Sequence variants of a minibinder against a GIY-YIG domain-containing protein

The target is a GIY-YIG domain-containing protein.

Target sequence: MHCSFEIIFMYTLYILRCKDNSLYTGIAKDLEKRLEMHRAGTGSKYVRAKSPFAVVYTETCKDRSSASKRESAVKKLSKIEKETLIK

Starting binder sequence: SAFQRYLYRQIRRVTVDPSGRRVTIELVVDGRVYIVDLTLDRRGRIVKVVFAVLFLPGVSEEEAKRSARRIGEALAALYQRQAARIRRLAQQ

The predicted pose of the binder on its target:
């Protein structure tokens, strides 16, 4: 094969509902490992302060760049708009 | 080859961008989703392949990349032999 060949990993966009009913948006290549970090309190300060949490939404993105753009877009949604996405 | 014929049957979706030079092929192999972006030159030859793979717990990144390379190389070879057939799937 006489062309460039690149292998990339997909990312998952996820939303957590925290104990205070707030929503946390993140992206991860390895979602289960990231959730383990959140449960252990080594993930983010926001989630650590508001644990326990539940995963209420996931969406697969083809690469990190598209996941990052989607994360930014979702973070700009109002809480009502995020609740509609979660349904 | 038998593997190429197998991969053809696993194709779930093909899209072709307006220029006709970017072809995206989505397939499912052993329950895993793969997305392959092909970039073509103006003569229709593949100049770039980007193979997106879902991370799987319990599989190292090295092994996931090895598996993806095997599939991606076979799919690229299949495309070079049967481009018109694959591109027609985008119309379905």
């Amino acid at each position: 094969m006489h062309c460039s060949f690149e292998i990339i990993f997909m990312y998952t966009l996820y939303i957590l509902r925290c104990k205070d009913n707030s929503l946390y948006t993140g992206i991860a290549k390895d979602l289960e490992k990231r959730l383990e970090m959140h449960r252990a309190g080594t993930g983010s300060k926001y989630v650590r302060a508001k644990s326990p949490f539940a995963v209420v939404y996931t969406e697969t993105c083809k690469d990190r760049s598209s996941a990052s753009k989607r994360e930014s877009a979702v973070k700009k949604l109002s809480k009502i708009e995020k609740e509609t996405l979660i349904k | 080859s038998a593997f190429q014929r197998y991969l053809y049957r696993q194709i779930r979706r093909v899209t072709v961008d307006p220029s006709g030079r970017r072809v995206t092929i989505e397939l499912v192999v052993d329950g895993r989703v793969y997305i392959v972006d092909l970039t073509l030159d103006r003569r229709g030859r593949i100049v770039k392949v980007v193979f997106a793979v879902l991370f799987l717990p319990g599989v190292s990144e090295e092994e996931a990349k090895r598996s993806a390379r095997r599939i991606g190389e076979a799919l690229a070879a299949l495309y070079q032999r049967q481009a018109a057939r694959i591109r027609r799937l985008a119309q379905q």

All structures and effects on binding described here are computed, not measured in an experiment.

The first step puts arginine in place of Lys65, a residue in the binder's second helix that rests against target Ile7 and Phe9. Predicted binding is essentially unchanged, so the starting design remains the template, the best design so far and the basis for the next variant. Arginine keeps those contacts and adds a hydrogen bond to the backbone of target Ile7, a reminder that an extra bond need not bring a gain.

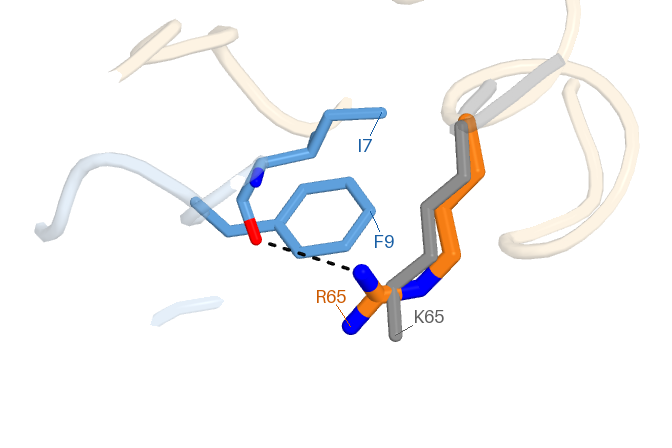
Arginine (orange) in place of binder Lys65 (gray), with target Ile7 and Phe9 in blue. Each close-up shows one of several predicted models, with close polar atoms joined by dashes; the text follows the consensus of the predictions, so the two can differ.

Step two combines methionine in place of Lys48, tyrosine in place of Val50 and histidine in place of Phe55. In the binder's fourth strand, Lys48 grazes target Cys3, Ser4 and Glu6, and Val50 lies against target Ile8. Phe55, in the following loop, meets target Phe9, Lys29 and Asp30. The combination is predicted to diminish binding and is dropped. No reliable bound arrangement emerges, and the blame cannot be assigned to any one mutation.

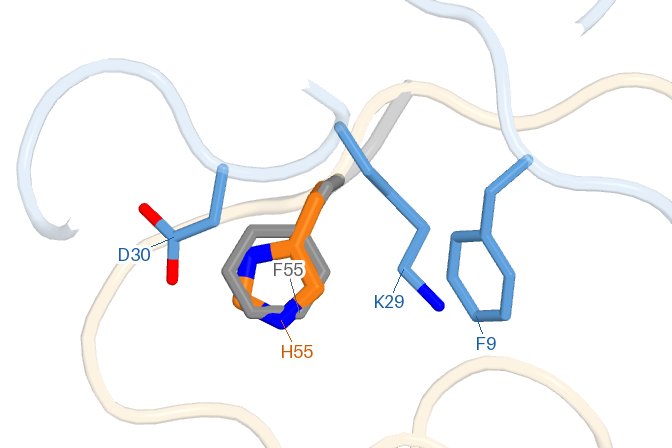
Histidine in place of binder Phe55, with target Phe9, Lys29 and Asp30.

Step three introduces lysine in place of Ile35, glutamine in place of Ala52 and tyrosine in place of Phe55. Ile35, in the third strand, contacts target Met10; Ala52, in the fourth, contacts target Ile8 and Met10; and Phe55 covers target Phe9, Lys29 and Asp30. The variant is inferior by the score and is set aside. Its placement is uncertain, but polar groups around the nonpolar Ile8 and Met10 are one plausible cost.

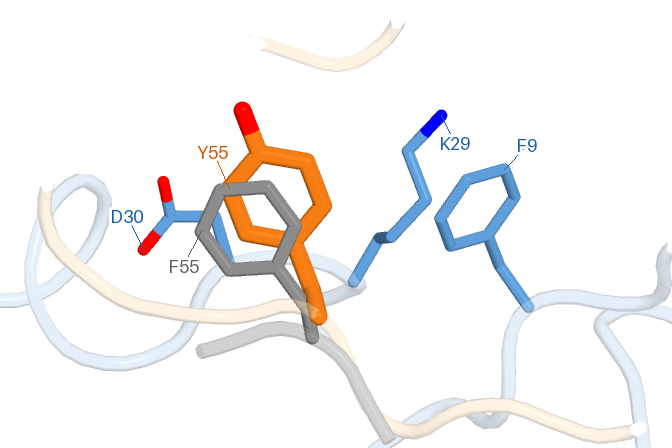
Tyrosine in place of binder Phe55, with target Phe9, Lys29 and Asp30.

Step four puts glutamine in place of Ile46, a binder loop residue that only skims target His2 and Cys3. The mutation is expected to hurt binding, and the template stands. The complex can no longer be modelled with confidence. Such faint contacts do not explain this; perhaps a nonpolar side chain here helps position the binder's adjoining strand.

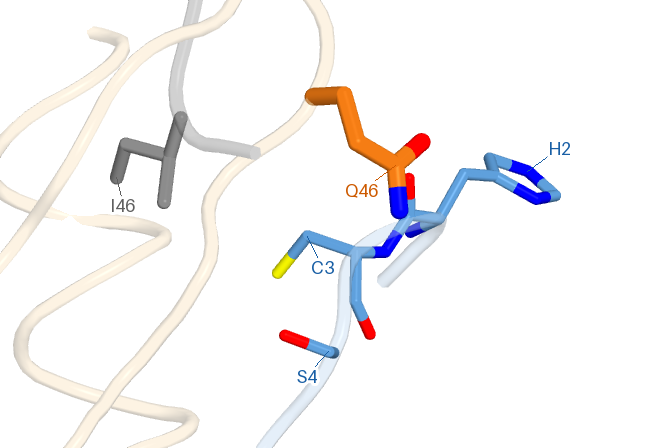
Glutamine in place of binder Ile46, overlaid on the template's pose, with target His2, Cys3 and Ser4.

Step five places valine in place of Lys65, the helix residue lying over target Ile7 and Phe9. The computed effect is about neutral, and lysine stays. Valine reaches the same target residues. Since lysine, arginine and valine fare alike, the position probably contributes hydrocarbon surface and has little need of a charge.

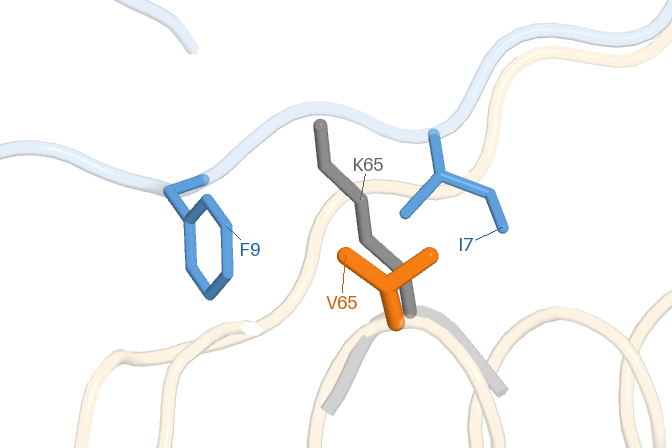
Valine in place of binder Lys65, with target Ile7 and Phe9.

Step six has leucine in place of Phe55, whose ring sits against target Phe9, Lys29 and Asp30. This mutation is predicted to boost binding, and the variant becomes the template. Leucine stays in contact with Phe9 and Asp30 but no longer presses on Lys29. A smaller nonpolar side chain may fit more easily beside these charged target residues while still covering the aromatic ring.

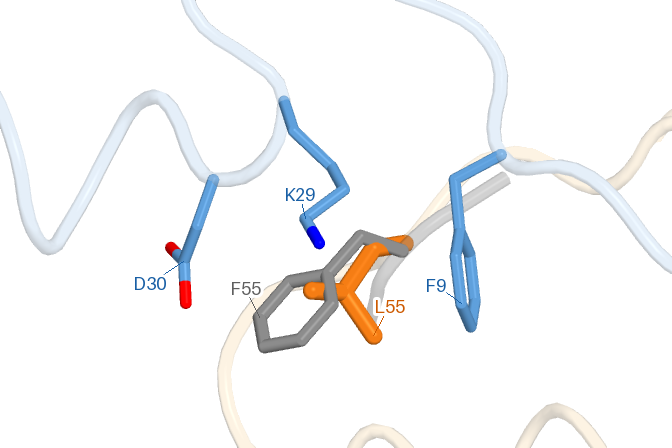
Leucine in place of binder Phe55, with target Phe9, Lys29 and Asp30.

Step seven brings tryptophan in place of Val53, methionine in place of Ala64 and phenylalanine in place of Ala76. Val53, in the fourth strand, forms backbone hydrogen bonds with target Ile8 and Met10 and leans on target Phe9. In the second helix, Ala64 also touches Phe9 in the starting design, while Ala76 has no consistent target partner. Predicted binding is greatly reduced, and none of the mutations is kept. There is no trustworthy model of the complex. All three side chains grow, so crowding at the interface or within the binder is a reasonable guess.

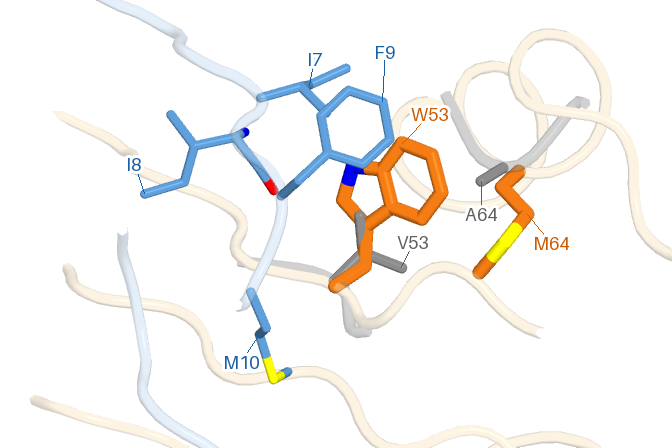
Tryptophan in place of binder Val53 and methionine in place of Ala64, with target Ile7, Ile8, Phe9 and Met10.

Step eight puts proline in place of Val33, a third-strand residue in slight contact with target Met10. The change is computed to be favorable and joins Leu55 in the template. Proline touches Met10 just as lightly, but binder Ile35 now reaches target Lys62, and binder Glu73 reaches target Phe5. Proline restricts the backbone, so the benefit may be indirect, arising from a small shift in how the binder sits.

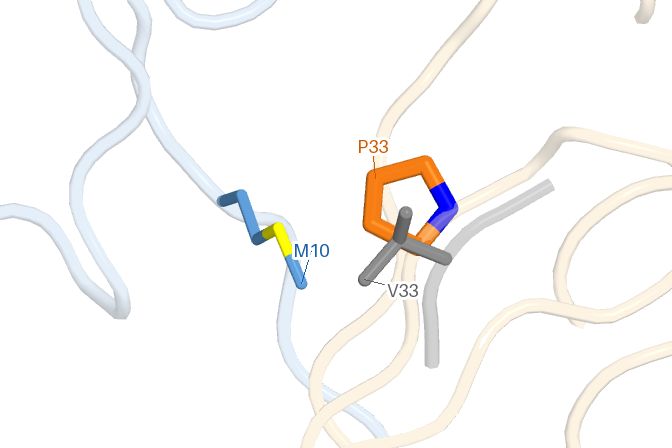
Proline in place of binder Val33, with target Met10.

Step nine tries glutamate in place of Val53, which pairs through its backbone with target Ile8 and Met10 and abuts target Phe9. The variant is inferior by the score, so valine remains. Glutamate preserves the local contacts, although binder Glu73 comes away from target Phe5. A charged group is probably a poorer neighbor for Phe9 than compact, nonpolar valine.

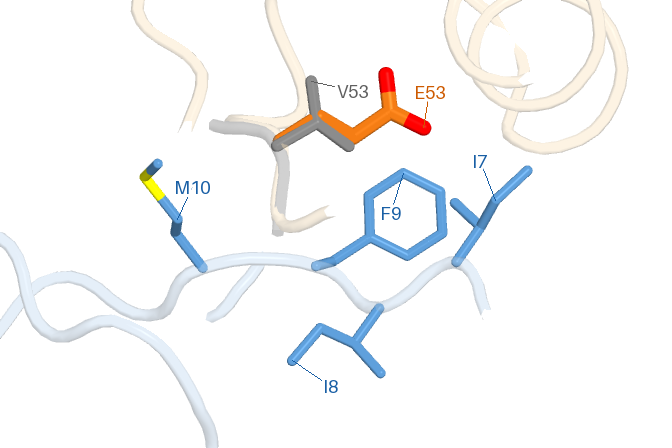
Glutamate in place of binder Val53, with target Ile7, Ile8, Phe9 and Met10.

Step ten uses serine in place of Val53, at the same site beside target Ile8, Phe9 and Met10. Predicted binding is reduced, and the template is retained. The backbone bonds and the Phe9 contact again survive, and binder Glu73 again loses target Phe5. Serine offers less nonpolar surface than valine and favors strands less, which suggests that being small and uncharged is not enough.

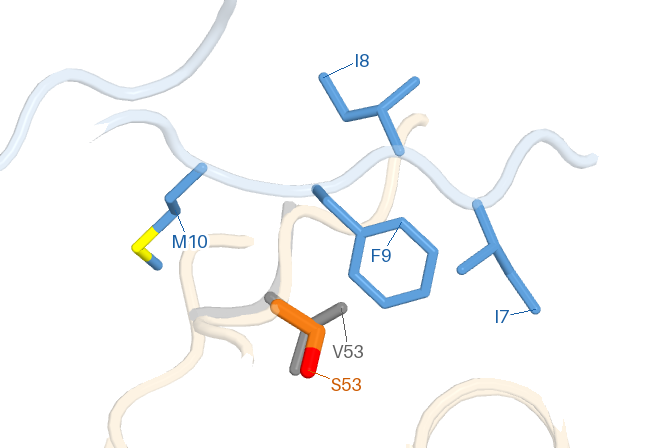
Serine in place of binder Val53, with target Ile7, Ile8, Phe9 and Met10.

Step eleven puts alanine in place of Lys48, the fourth-strand residue that brushes target Cys3, Ser4 and Glu6. The variant is comparable by the score and is not adopted. Alanine still skims Cys3 and Ser4 but falls short of Glu6, and binder Glu73 parts from target Phe5. Any attraction between the lysine and Glu6 appears to count for little.

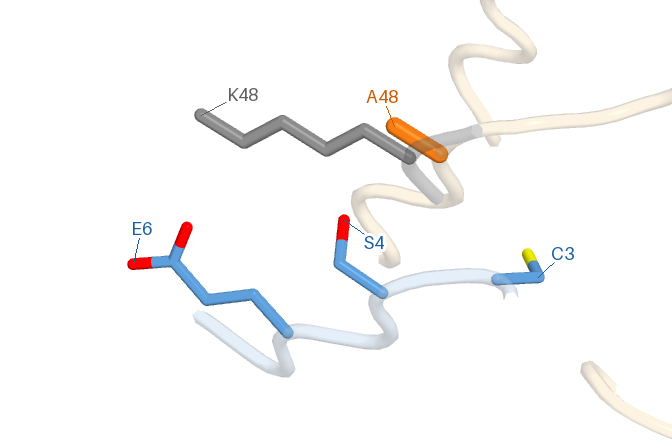
Alanine in place of binder Lys48, with target Cys3, Ser4 and Glu6.

Step twelve tests tryptophan in place of Val53 on its own, where valine bonds to the backbone of target Ile8 and Met10 and rests on target Phe9. It is computed to be strongly unfavorable and is discarded. Tryptophan keeps those contacts and adds a hydrogen bond to the Ile8 backbone. Elsewhere, binder Pro57 loses its contact with target Glu32, binder Glu61 its salt bridge to target Lys29, and binder Lys65 its contact with target Phe9. The bulky ring likely pushes the neighboring loop and helix away, and it could account for much of the result in step seven.

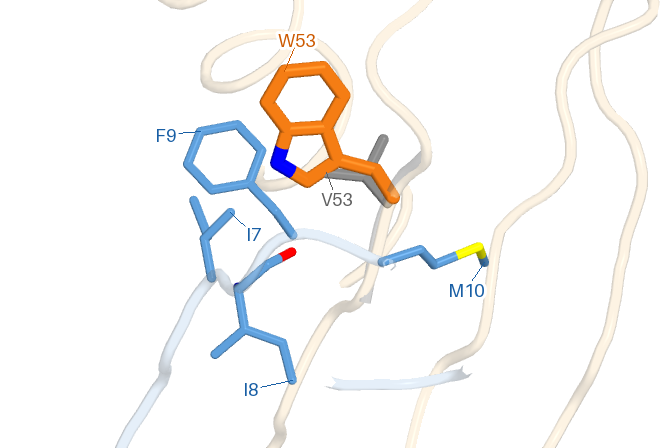
Tryptophan in place of binder Val53, with target Ile7, Ile8, Phe9 and Met10.

Step thirteen has serine in place of Lys48, which makes glancing contact with target Cys3, Ser4 and Glu6. Predicted binding stays about level, and the template keeps its lysine. Like alanine, serine lightly touches only Cys3 and Ser4, supporting the idea that this side chain is peripheral.

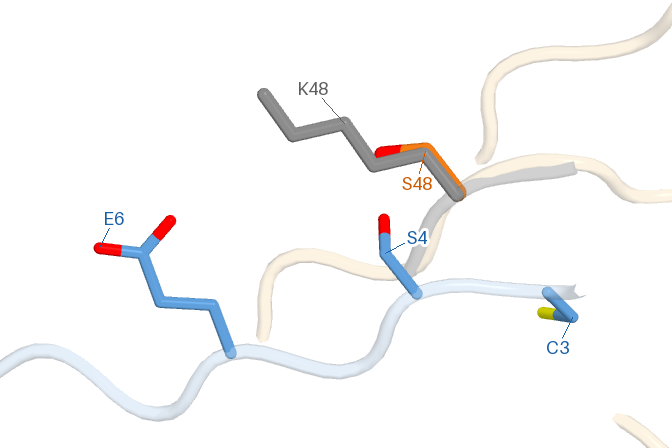
Serine in place of binder Lys48, with target Cys3, Ser4 and Glu6.

Step fourteen puts lysine in place of Phe51, whose backbone, midway along the fourth strand, hydrogen-bonds to that of target Glu6 and Ile8. This is predicted to diminish binding and is not carried forward. Lysine maintains the pairing and lies against target Phe5 and Ile7, while binder Pro57 leaves target Glu32 and binder Arg69 leaves target Phe5. A charge between nonpolar target side chains may cost more than the added contact returns.

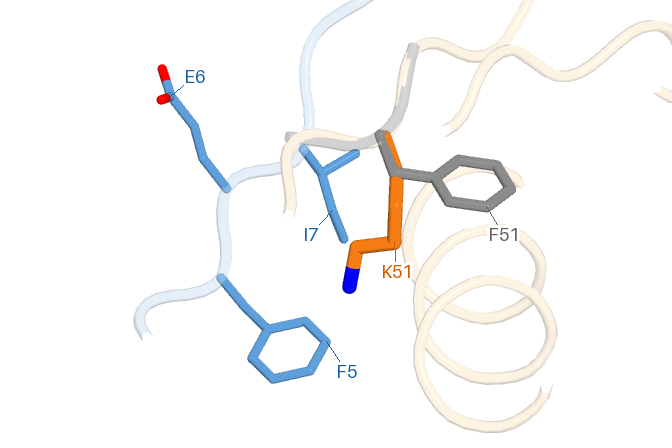
Lysine in place of binder Phe51, with target Phe5, Glu6 and Ile7.

Step fifteen combines arginine in place of Tyr34, isoleucine in place of Val47 and lysine in place of Val50. Tyr34, in the third strand, grazes target Met10. In the fourth, Val47 pairs with the backbone of target Ser4, and Val50 contacts target Ile8. The set is expected to hurt binding and is rejected. Arg34 has no lasting target contact, Ile47 keeps the backbone bond, and Lys50 lies along target Glu6 and Ile8. Binder Lys48 gains a salt bridge to target Glu6 as binder Asp37 loses its own to target Lys62. These mixed changes do not single out a cause.

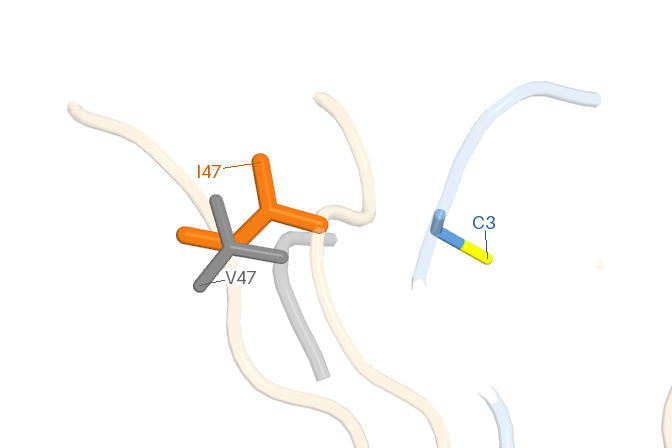
Isoleucine in place of binder Val47, with target Cys3.

Step sixteen introduces serine in place of Lys48, arginine in place of Val50 and glutamate in place of Leu55. Lys48 skims target Cys3, Ser4 and Glu6, Val50 meets target Ile8, and Leu55 sits on target Phe9 and Asp30. The variant is far inferior by the score, leaving the template as it is. No dependable binding mode is found. Because Ser48 alone is about neutral, suspicion falls on the other mutations: both put charge against nonpolar surface, and Glu55 could also repel target Asp30.

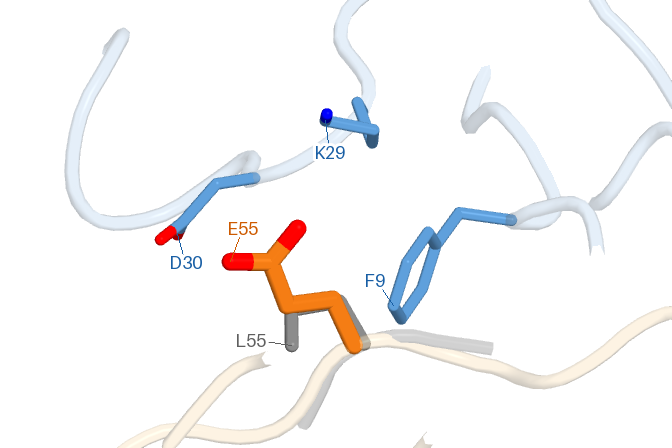
Glutamate in place of binder Leu55, with target Phe9, Lys29 and Asp30.

Step seventeen brings glutamate in place of Asp37, valine in place of Ile46 and valine in place of Phe51. Asp37, in the third strand, forms a salt bridge with target Lys62; Ile46 brushes target Met1, His2 and Cys3; and Phe51 pairs with the backbone of target Glu6 and Ile8. Predicted binding is improved, and all three mutations enter the template. Val51 keeps the pairing and gains contact with target Phe5, whereas Glu37 only grazes Lys62 and Val46 only grazes Cys3. A nonpolar, strand-favoring valine beside Phe5 is a plausible benefit, but no variant isolates it, so the credit belongs to the group.

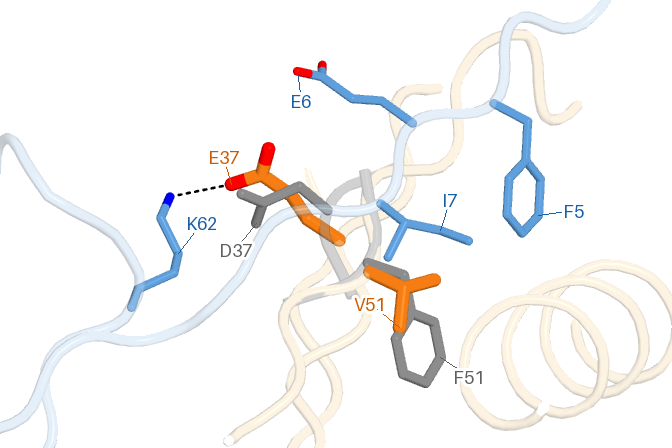
Valine in place of binder Phe51 and glutamate in place of Asp37, with target Phe5, Glu6, Ile7 and Lys62.

Step eighteen puts leucine in place of Val53, still paired with target Ile8 and Met10 and touching target Phe9. The mutation is computed to be unfavorable, and valine stays. Leucine holds the same contacts, but the adjacent binder Leu54 loses target Thr60. Nonpolar character alone seems insufficient. Taken with glutamate, serine and tryptophan, this points to a site suited to valine's size and its branching close to the backbone.

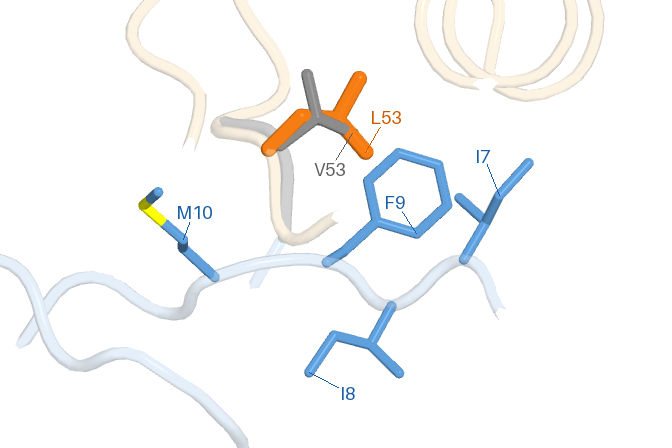
Leucine in place of binder Val53, with target Ile7, Ile8, Phe9 and Met10.

Step nineteen combines valine in place of Lys48, glutamine in place of Leu55 and phenylalanine in place of Ala68. Lys48 lightly touches target Cys3, Ser4 and Glu6, Leu55 contacts target Phe9 and Asp30, and Ala68, in the second helix, rests on target Ile7. The set is predicted to diminish binding sharply and is dropped. Val48 skims Cys3 and Ser4, and Gln55 retains leucine's partners, but Phe68 hardly meets Ile7. Binder Ala64 gains contact with target Phe9, while binder Leu54, Pro57 and Lys65 lose target Thr60, Glu32 and Phe9, respectively. The large ring may displace the helix, though the polar glutamine could share the blame.

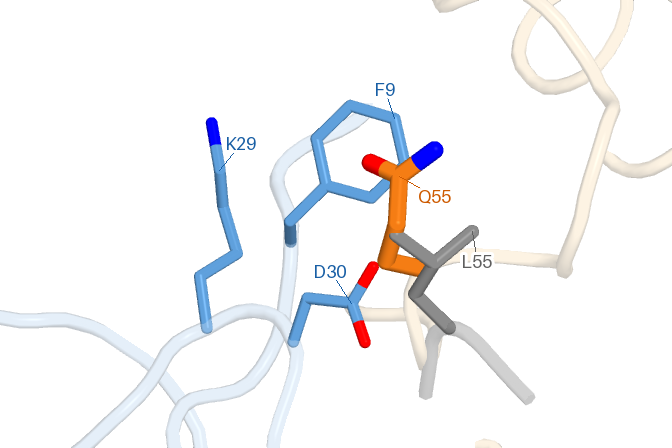
Glutamine in place of binder Leu55, with target Phe9, Lys29 and Asp30.

The best design overall is the template from step seventeen, which differs from the start by carrying Pro33, Glu37, Val46, Val51 and Leu55. It is far superior to the starting design by the score, and its interface is modelled with confidence.

Final binder sequence: SAFQRYLYRQIRRVTVDPSGRRVTIELVVDGRPYIVELTLDRRGRVVKVVVAVLLLPGVSEEEAKRSARRIGEALAALYQRQAARIRRLAQQ

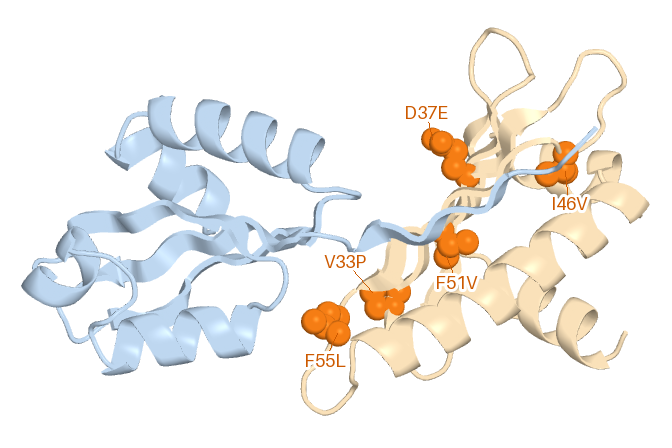
The whole final complex, with the target in pale blue, the binder in pale orange and the side chains that differ from the start as orange spheres.

For this target, the predictions favor a binder strand that pairs with the target's strand and covers its nonpolar side chains. Binder Val47, Val49, Val51 and Val53 supply backbone hydrogen bonds to target Ser4, Glu6, Ile8 and Met10. On one face, binder Val49, Val51 and Val53 meet target Phe5 and Phe9. On the other, binder Val50, Ala52 and Leu54, helped by Ile35, cover target Ile8 and Met10. The binder's second helix closes over target Phe5, Ile7 and Phe9 through Glu61, Lys65, Ala68, Arg69 and Glu73, with Glu61 also forming a salt bridge to target Lys29.

The clearest computed preferences in the binder are valine at 53, leucine over phenylalanine at 55 and proline over valine at 33. Nonpolar residues appear to suit 46 and 51, positions 48 and 65 tolerate the single mutations tried, and the salt bridge from 37 seems dispensable. The predictions argue against larger or polar residues at 53, lysine at 51 and glutamine at 46. On the weaker evidence of combined mutations, they also discourage charge at 50, polar residues at 35, 52 and 55, and bulk at 68.